Student: The target is bacterial large ribosomal subunit protein uL18: MAYKKRSNSSTAQRQLRHKRRRNSGTAERPRLTVFFSNKHVFAQVIDDLKGATLCACGTLSKDLKELAQGKAQSEAAAIVGKAIGERAKAAGVEKVYFDRSGYKYGKRLKALADAARKSGLDF

The starting design is a 72-residue minibinder: NKRIFERWLKILKKAKTEDEVMQIAVKIMEFTSKSSKEHQRIFTKHMRKIGDDFKENKKVIKDLLKELIKNS

Co-folded model of the target and the binder:
């Protein structure tokens, strides 16, 4: 916890920046959003207008559990990024809004985004 | 809507690993994605607080479920 000092302002600023983006995914350009925990990565592609998840996956998805087991966090993020990109393309999605969920730039987020782009998602 | 969130809250109280907590989070995500826009907003608001601490993550999911119950 030594790296967490007067964190209220930076945490609040991250939450404020994310709030300003709003949930704006549509069928034509759904929202690609991400969550990171200590051990797990999740992504989903959402049509916010309809309130529907078009595709989702993560390190706890049945088809990704074994592949992600024992991987470094950035490698697990890349695995999820590839999978969400492939599932989105199979669902007919080409363009997304990338919703970073208020996360700052980092290796996990970059690895996920790069892999999703390599799978054909435009953002 | 209310009954399934209450069931997940009971399961969450028994959860002893991050995997168990995050599995519940995935179920909530899938359910709220097909629910009202208000449920989607509540989900996103709380999930921004997920981080690297198991006890804090468990509390985040607990608070998420409590607010979903209140708005069901």
């Amino acid at each position: 916890m030594a790296y967490k000092k007067r964190s209220n302002s930076s945490t609040a600023q991250r939450q404020l920046r994310h709030k300003r983006r709003r949930n704006s995914g549509t069928a034509e350009r759904p929202r690609l959003t991400v969550f990171f925990s200590n051990k797990h990565v999740f992504a989903q592609v959402i049509d916010d207008l309809k309130g529907a998840t078009l595709c989702a996956c993560g390190t706890l998805s049945k088809d990704l559990k074994e592949l992600a087991q024992g991987k470094a966090q950035s490698e697990a993020a890349a695995i999820v990024g590839k999978a969400i990109g492939e599932r989105a393309k199979a669902a007919g999605v080409e363009k997304v809004y990338f919703d970073r969920s208020g996360y700052k730039y980092g290796k996990r987020l970059k690895a996920l985004a790069d892999a999703a782009r390599k799978s054909g998602l435009d953002f | 809507n209310k009954r399934i969130f209450e069931r997940w809250l009971k399961i969450l109280k028994k959860a002893k690993t991050e995997d168990e907590v995050m599995q519940i989070a995935v179920k909530i995500m899938e359910f709220t994605s097909k629910s009202s826009k208000e449920h989607q907003r509540i989900f996103t608001k709380h999930m921004r607080k997920i981080g690297d601490d198991f006890k804090e993550n468990k509390k985040v999911i607990k608070d998420l479920l409590k607010e979903l119950i209140k708005n069901s």

Where do they meet?

Tutor: Binder helices 2 and 3 lie against target strands bearing F35, F42, Q44, T53 and A56. Binder E18 and D19 hydrogen-bond to the target loop from S37 to H40, which the loop after helix 3 also touches. All structures here are modeled, so every binding effect is a prediction.

Student: How would N57R change the binder's engagement with the target?

Tutor: It is predicted to weaken engagement. N57, in helix 4, only grazes target S37, yet with arginine no reliable pose emerges. A long, charged side chain may fit poorly beside that loop. The starting design remains the current lead.

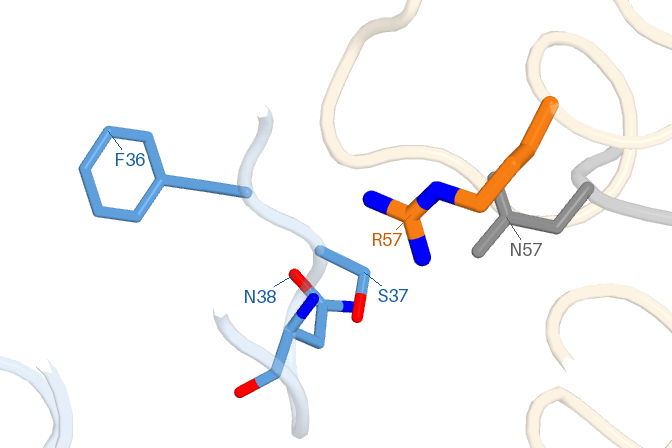
N57R near target F36, S37 and N38, with the old side chain gray, the new one orange and target residues blue. Dashes in these pictures mark polar contacts in a single prediction; some don't hold up in repeat predictions, and the text doesn't count them.

Student: Which way does S33A+G51S shift affinity?

Tutor: Upward; affinity likely rises, and this becomes the current lead. In helix 2, A33 keeps serine's packing on target T53. In the loop, S51 gives up glycine's backbone hydrogen bond to target N38, while binder Q23 gains one to target K65. Alanine may steady the helix, but neither mutation is tested alone.

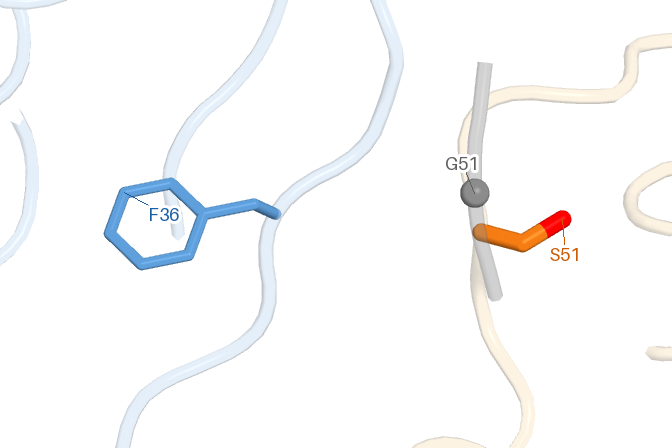
G51S beside target F36.

Student: How would M22N+K37R change the interaction?

Tutor: It would likely weaken it greatly, and the model cannot place the binder with confidence. M22, in helix 2, rests on target S37, H40 and F42; K37, in helix 3, on target K50 and G51. Short, polar asparagine probably cannot replace methionine's packing, though K37R may contribute.

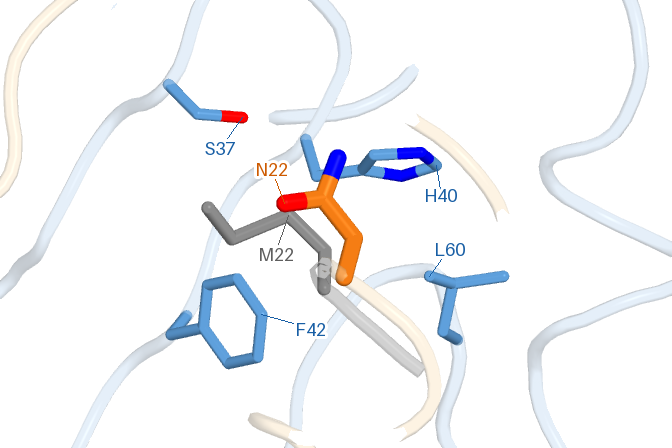
M22N, laid onto the earlier pose, with target S37, H40, F42 and L60.

Student: Is complex formation favoured or disfavoured by V26Q?

Tutor: Strongly favoured, in the prediction. Glutamine keeps valine's packing from helix 2 against target F42 and L60 and adds a hydrogen bond to target S61. Its length apparently lets it cover the hydrophobic patch and reach a polar partner. This is now the current lead.

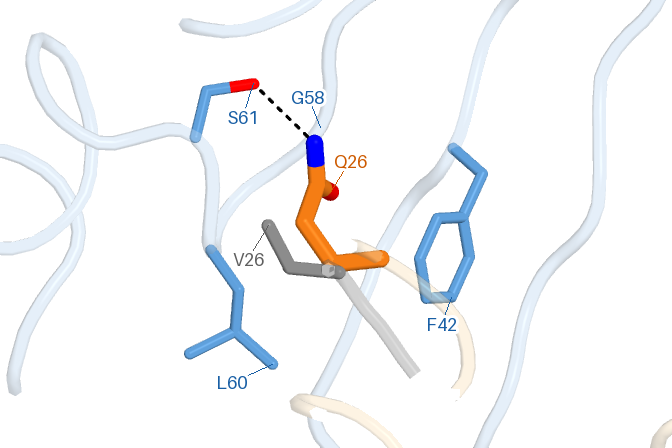
V26Q with target F42, G58, L60 and S61.

Student: What does A33Q+S51K do to engagement?

Tutor: It is expected to weaken it. Q33 still lies on target T53, and K51, like serine, only brushes target F36, S37 and N38. Binder T44 gains a hydrogen bond to target Q44, but binder Q23 loses its bond to target K65. The longer side chains seem to add little themselves.

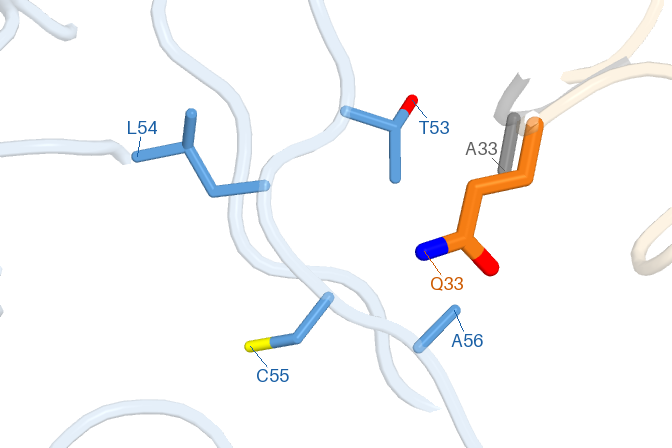
A33Q with target T53, L54, C55 and A56.

Student: Predict the direction of affinity with M22R+K37Q+R48H+S51K.

Tutor: Downward; affinity likely drops sharply, with no dependable pose. The variant replaces both M22 and helix 3's R48, which hydrogen-bonds to target R14 and H18. Putting a charge against target F42 could be costly, but the four effects cannot be separated.

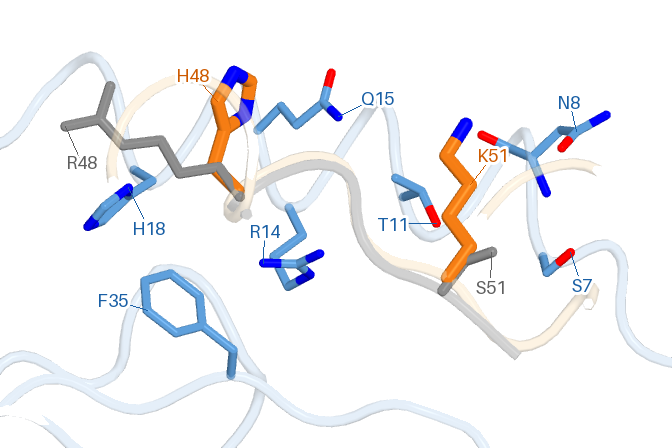
R48H and S51K, laid onto the earlier pose, near target T11, R14, Q15, H18 and F35.

Student: How would F43I change the interaction?

Tutor: It would likely weaken it. Phenylalanine in helix 3 packs against target Q44, which isoleucine hardly reaches. Despite new contacts elsewhere, binder M29 loses target A56 and C57, and binder A33 loses target T53. The ring may help seat both helices.

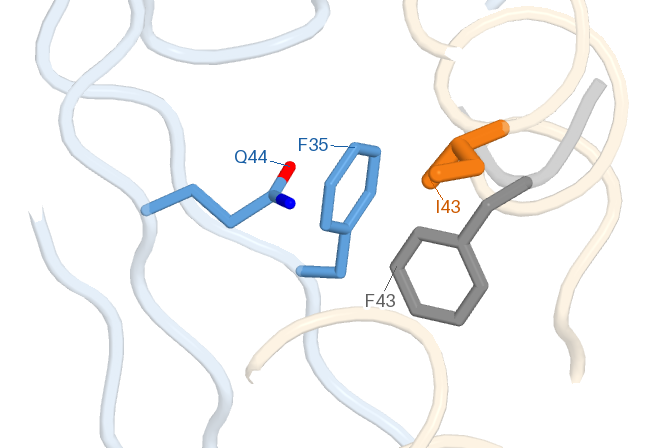
F43I with target F35 and Q44.

Student: Is complex formation favoured by F43R+S51G?

Tutor: It is predicted to be strongly disfavoured, and no convincing pose remains. Glycine at 51 was compatible with the starting pose, so suspicion falls on exchanging the ring over target Q44 for a charged chain, although that mutation is not isolated.

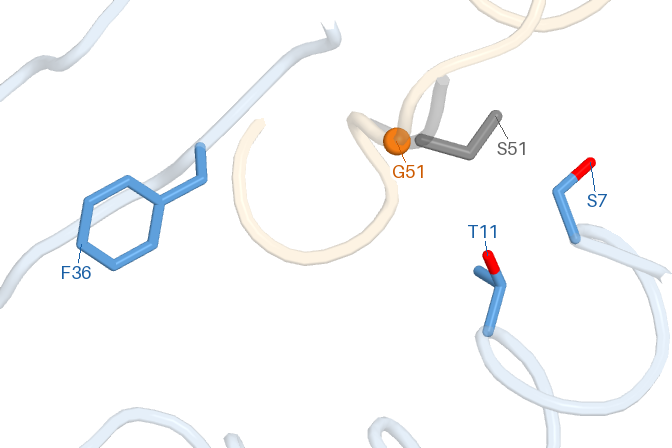
S51G, laid onto the earlier pose, with target S7, T11 and F36.

Student: How would R48G change engagement?

Tutor: It leaves predicted engagement about the same. The hydrogen bonds to target R14 and H18 disappear, and glycine just skims target F35, so those bonds seem to contribute little. The current lead keeps R48.

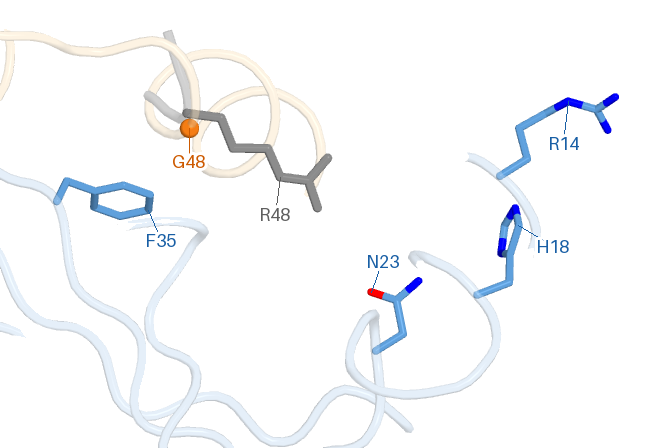
R48G with target R14, H18, N23 and F35.

Student: Which way does E18S+M47F+D52N+D53N move affinity?

Tutor: Downward; affinity likely falls a long way, and the binder adopts a different pose. Serine loses E18's hydrogen bonds to target S37 and the backbone of N38 and K39. F47 lies on target F42 and Q44, whereas methionine touched F35 and F42. N52 moves from target N38 to G102 and Y103, and position 53 has no steady contact either way. Removing three acidic groups may loosen the hold on this basic target.

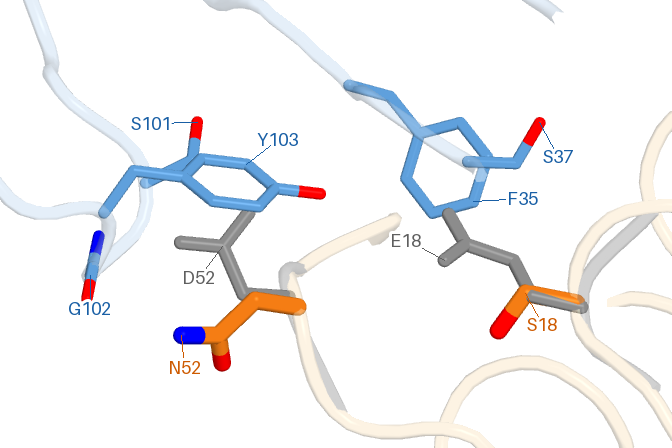
D52N and E18S, with the old binder laid onto the new pose, near target F35, S37, S101, G102 and Y103.

Student: How would E18K+Q23M+M29L+I50P affect the interaction?

Tutor: It would likely weaken it severely; the binder's placement becomes uncertain. E18K puts a positive charge beside target K39, and Q23M removes the amide bonded to target K65. Leucine may not match M29's reach across target F42, Q44, A56 and C57, while proline could distort the loop at target S37. Any could be responsible.

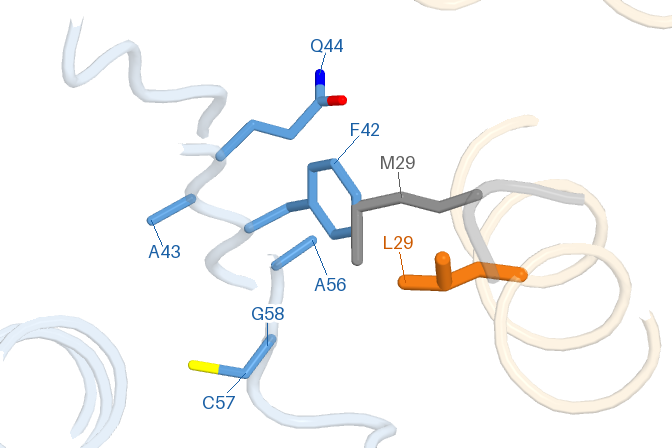
M29L with target F42, Q44, A56 and C57.

Student: Does A33P+K49H favour complex formation?

Tutor: The prediction disfavours it. H49, in helix 3, keeps lysine's contact with target Q15 and adds a hydrogen bond, but P33 nearly loses target T53. Binder Q40 also loses its bond to target G51, and binder M47 its packing on target F42. Proline may disturb helix 2.

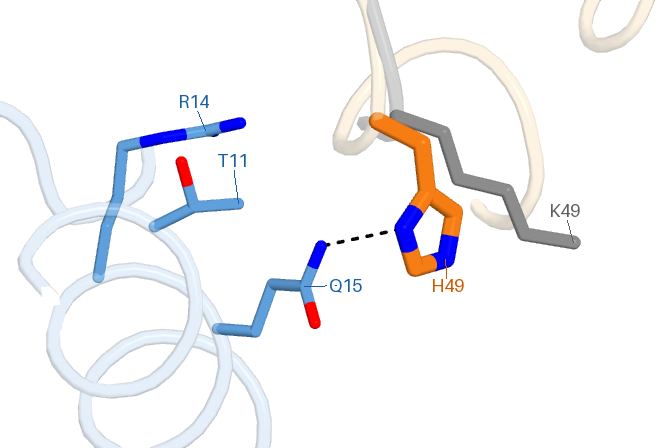
K49H with target T11, R14 and Q15.

Student: What happens to engagement with M22Y+E30F+M47L+K49W?

Tutor: It is predicted to weaken greatly, leaving no trustworthy pose. E30 has no steady contact and K49 touches target Q15, but both methionines pack on target F42. Bulky tyrosine and branched leucine may fit there less well than flexible methionine, though neither is tested alone.

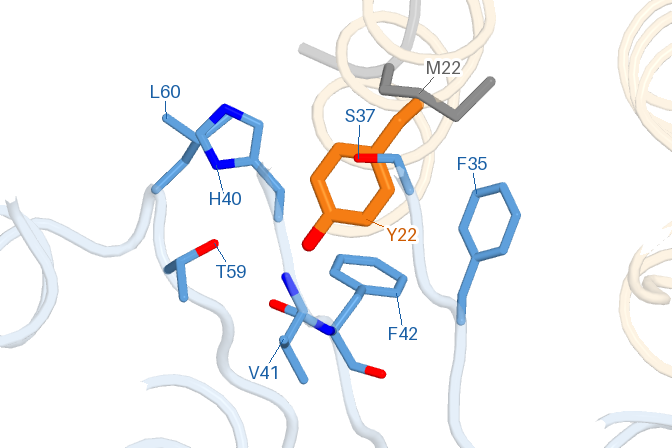
M22Y with target F35, S37, H40, F42 and L60.

Student: In which direction does N1Q+I28A+K37P+Q40L shift affinity?

Tutor: Upward; affinity likely rises, making this the current lead. Positions 1 and 28 have no steady target contact, and P37 still rests on target G51, early in helix 3 where proline is easier to accommodate. L40 trades glutamine's hydrogen bonds to target G51 and T53 for packing on target I46, G51 and A52. Binder D52 gains a salt bridge to target R108. Leucine's hydrophobic fit is a plausible cause, but the credit belongs to the set.

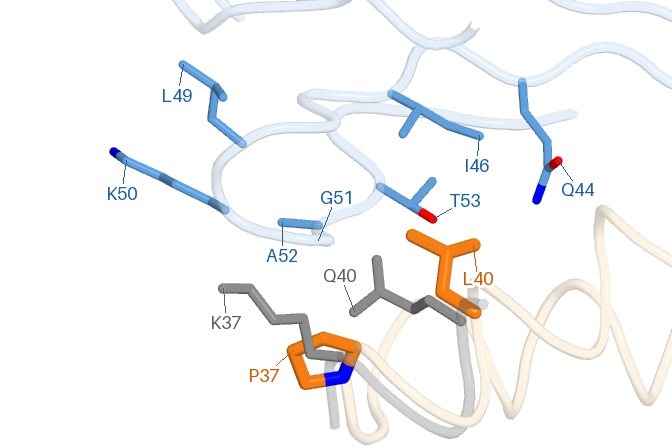
Q40L and K37P with target I46, K50, G51, A52 and T53.

Student: How would N57H change the interaction?

Tutor: It would likely weaken it. Histidine packs more closely on target S37, but binder D52 loses its hold on target N38, and binder A25 loses target F42. As with arginine, a larger residue here may crowd the loop.

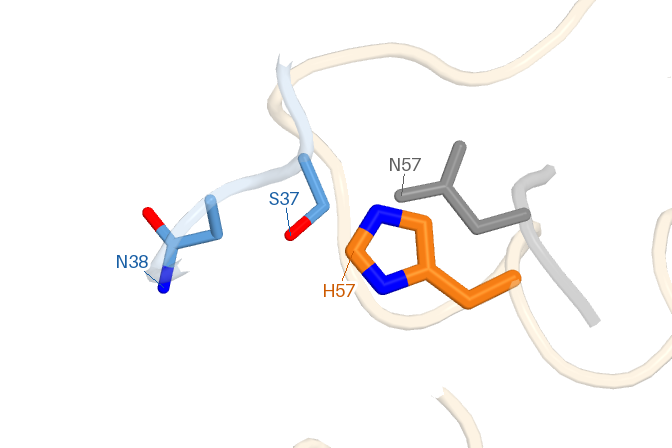
N57H with target S37 and N38.

Student: Is complex formation favoured or disfavoured by M29N+A33T+M47F+I50T?

Tutor: Heavily disfavoured, by prediction, with no well-defined pose. M29 spans the target strands, A33 meets target T53, M47 covers target F35 and F42, and I50 meets target S37. Three of these become more polar and one bulkier, probably spoiling the packing together.

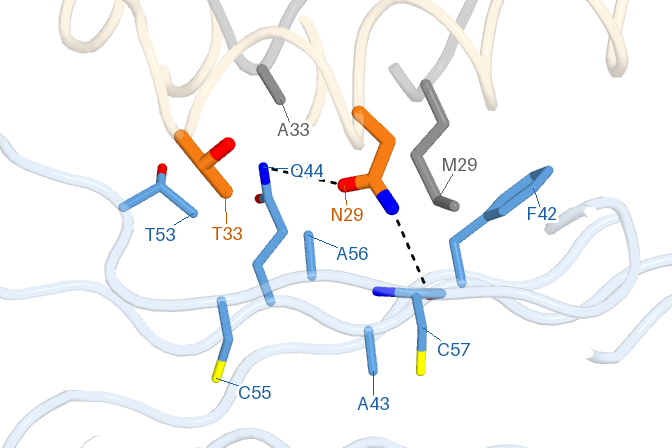
M29N and A33T with target F42, Q44, T53, A56 and C57.

Student: Which design comes out best overall?

Tutor: The one carrying S33A+G51S, V26Q and N1Q+I28A+K37P+Q40L. It has a confidently modeled interface and is predicted to bind far better than the start: QKRIFERWLKILKKAKTEDEVMQIAQKAMEFTAKSSPEHLRIFTKHMRKISDDFKENKKVIKDLLKELIKNS

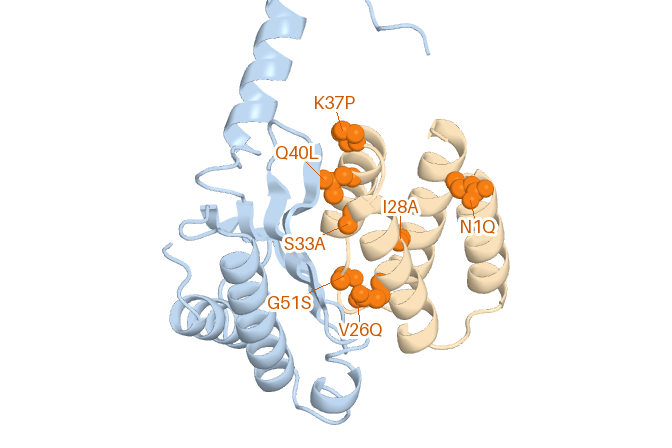
The whole final complex, with the target pale blue, the binder pale orange and side chains that differ from the start as orange spheres.

Student: So what does this target want from a binder?

Tutor: The predictions favor a hydrophobic center with polar anchors around it. Binder M22, M29 and M47 surround target F42, with M47 also covering F35, although the methionines are only ever changed alongside other residues. Single mutations give the clearest evidence: glutamine at 26, reaching target S61, and phenylalanine at 43, over target Q44. The best design also has a small residue at 33 against target T53 and leucine at 40 against target I46.

At the rim, the predictions favor keeping acidic E18, D19 and D52 by the target loop from S37 to H40, with D19 pairing with target K39 and D52 with target R108. Binder R48 pairs with target D99 in the final model, but seemed dispensable in an earlier lead. They argue against enlarging binder N57 or shrinking F43 and, less directly, against proline at 33, losing the rim acids, or replacing the central methionines with polar, charged or bulky residues.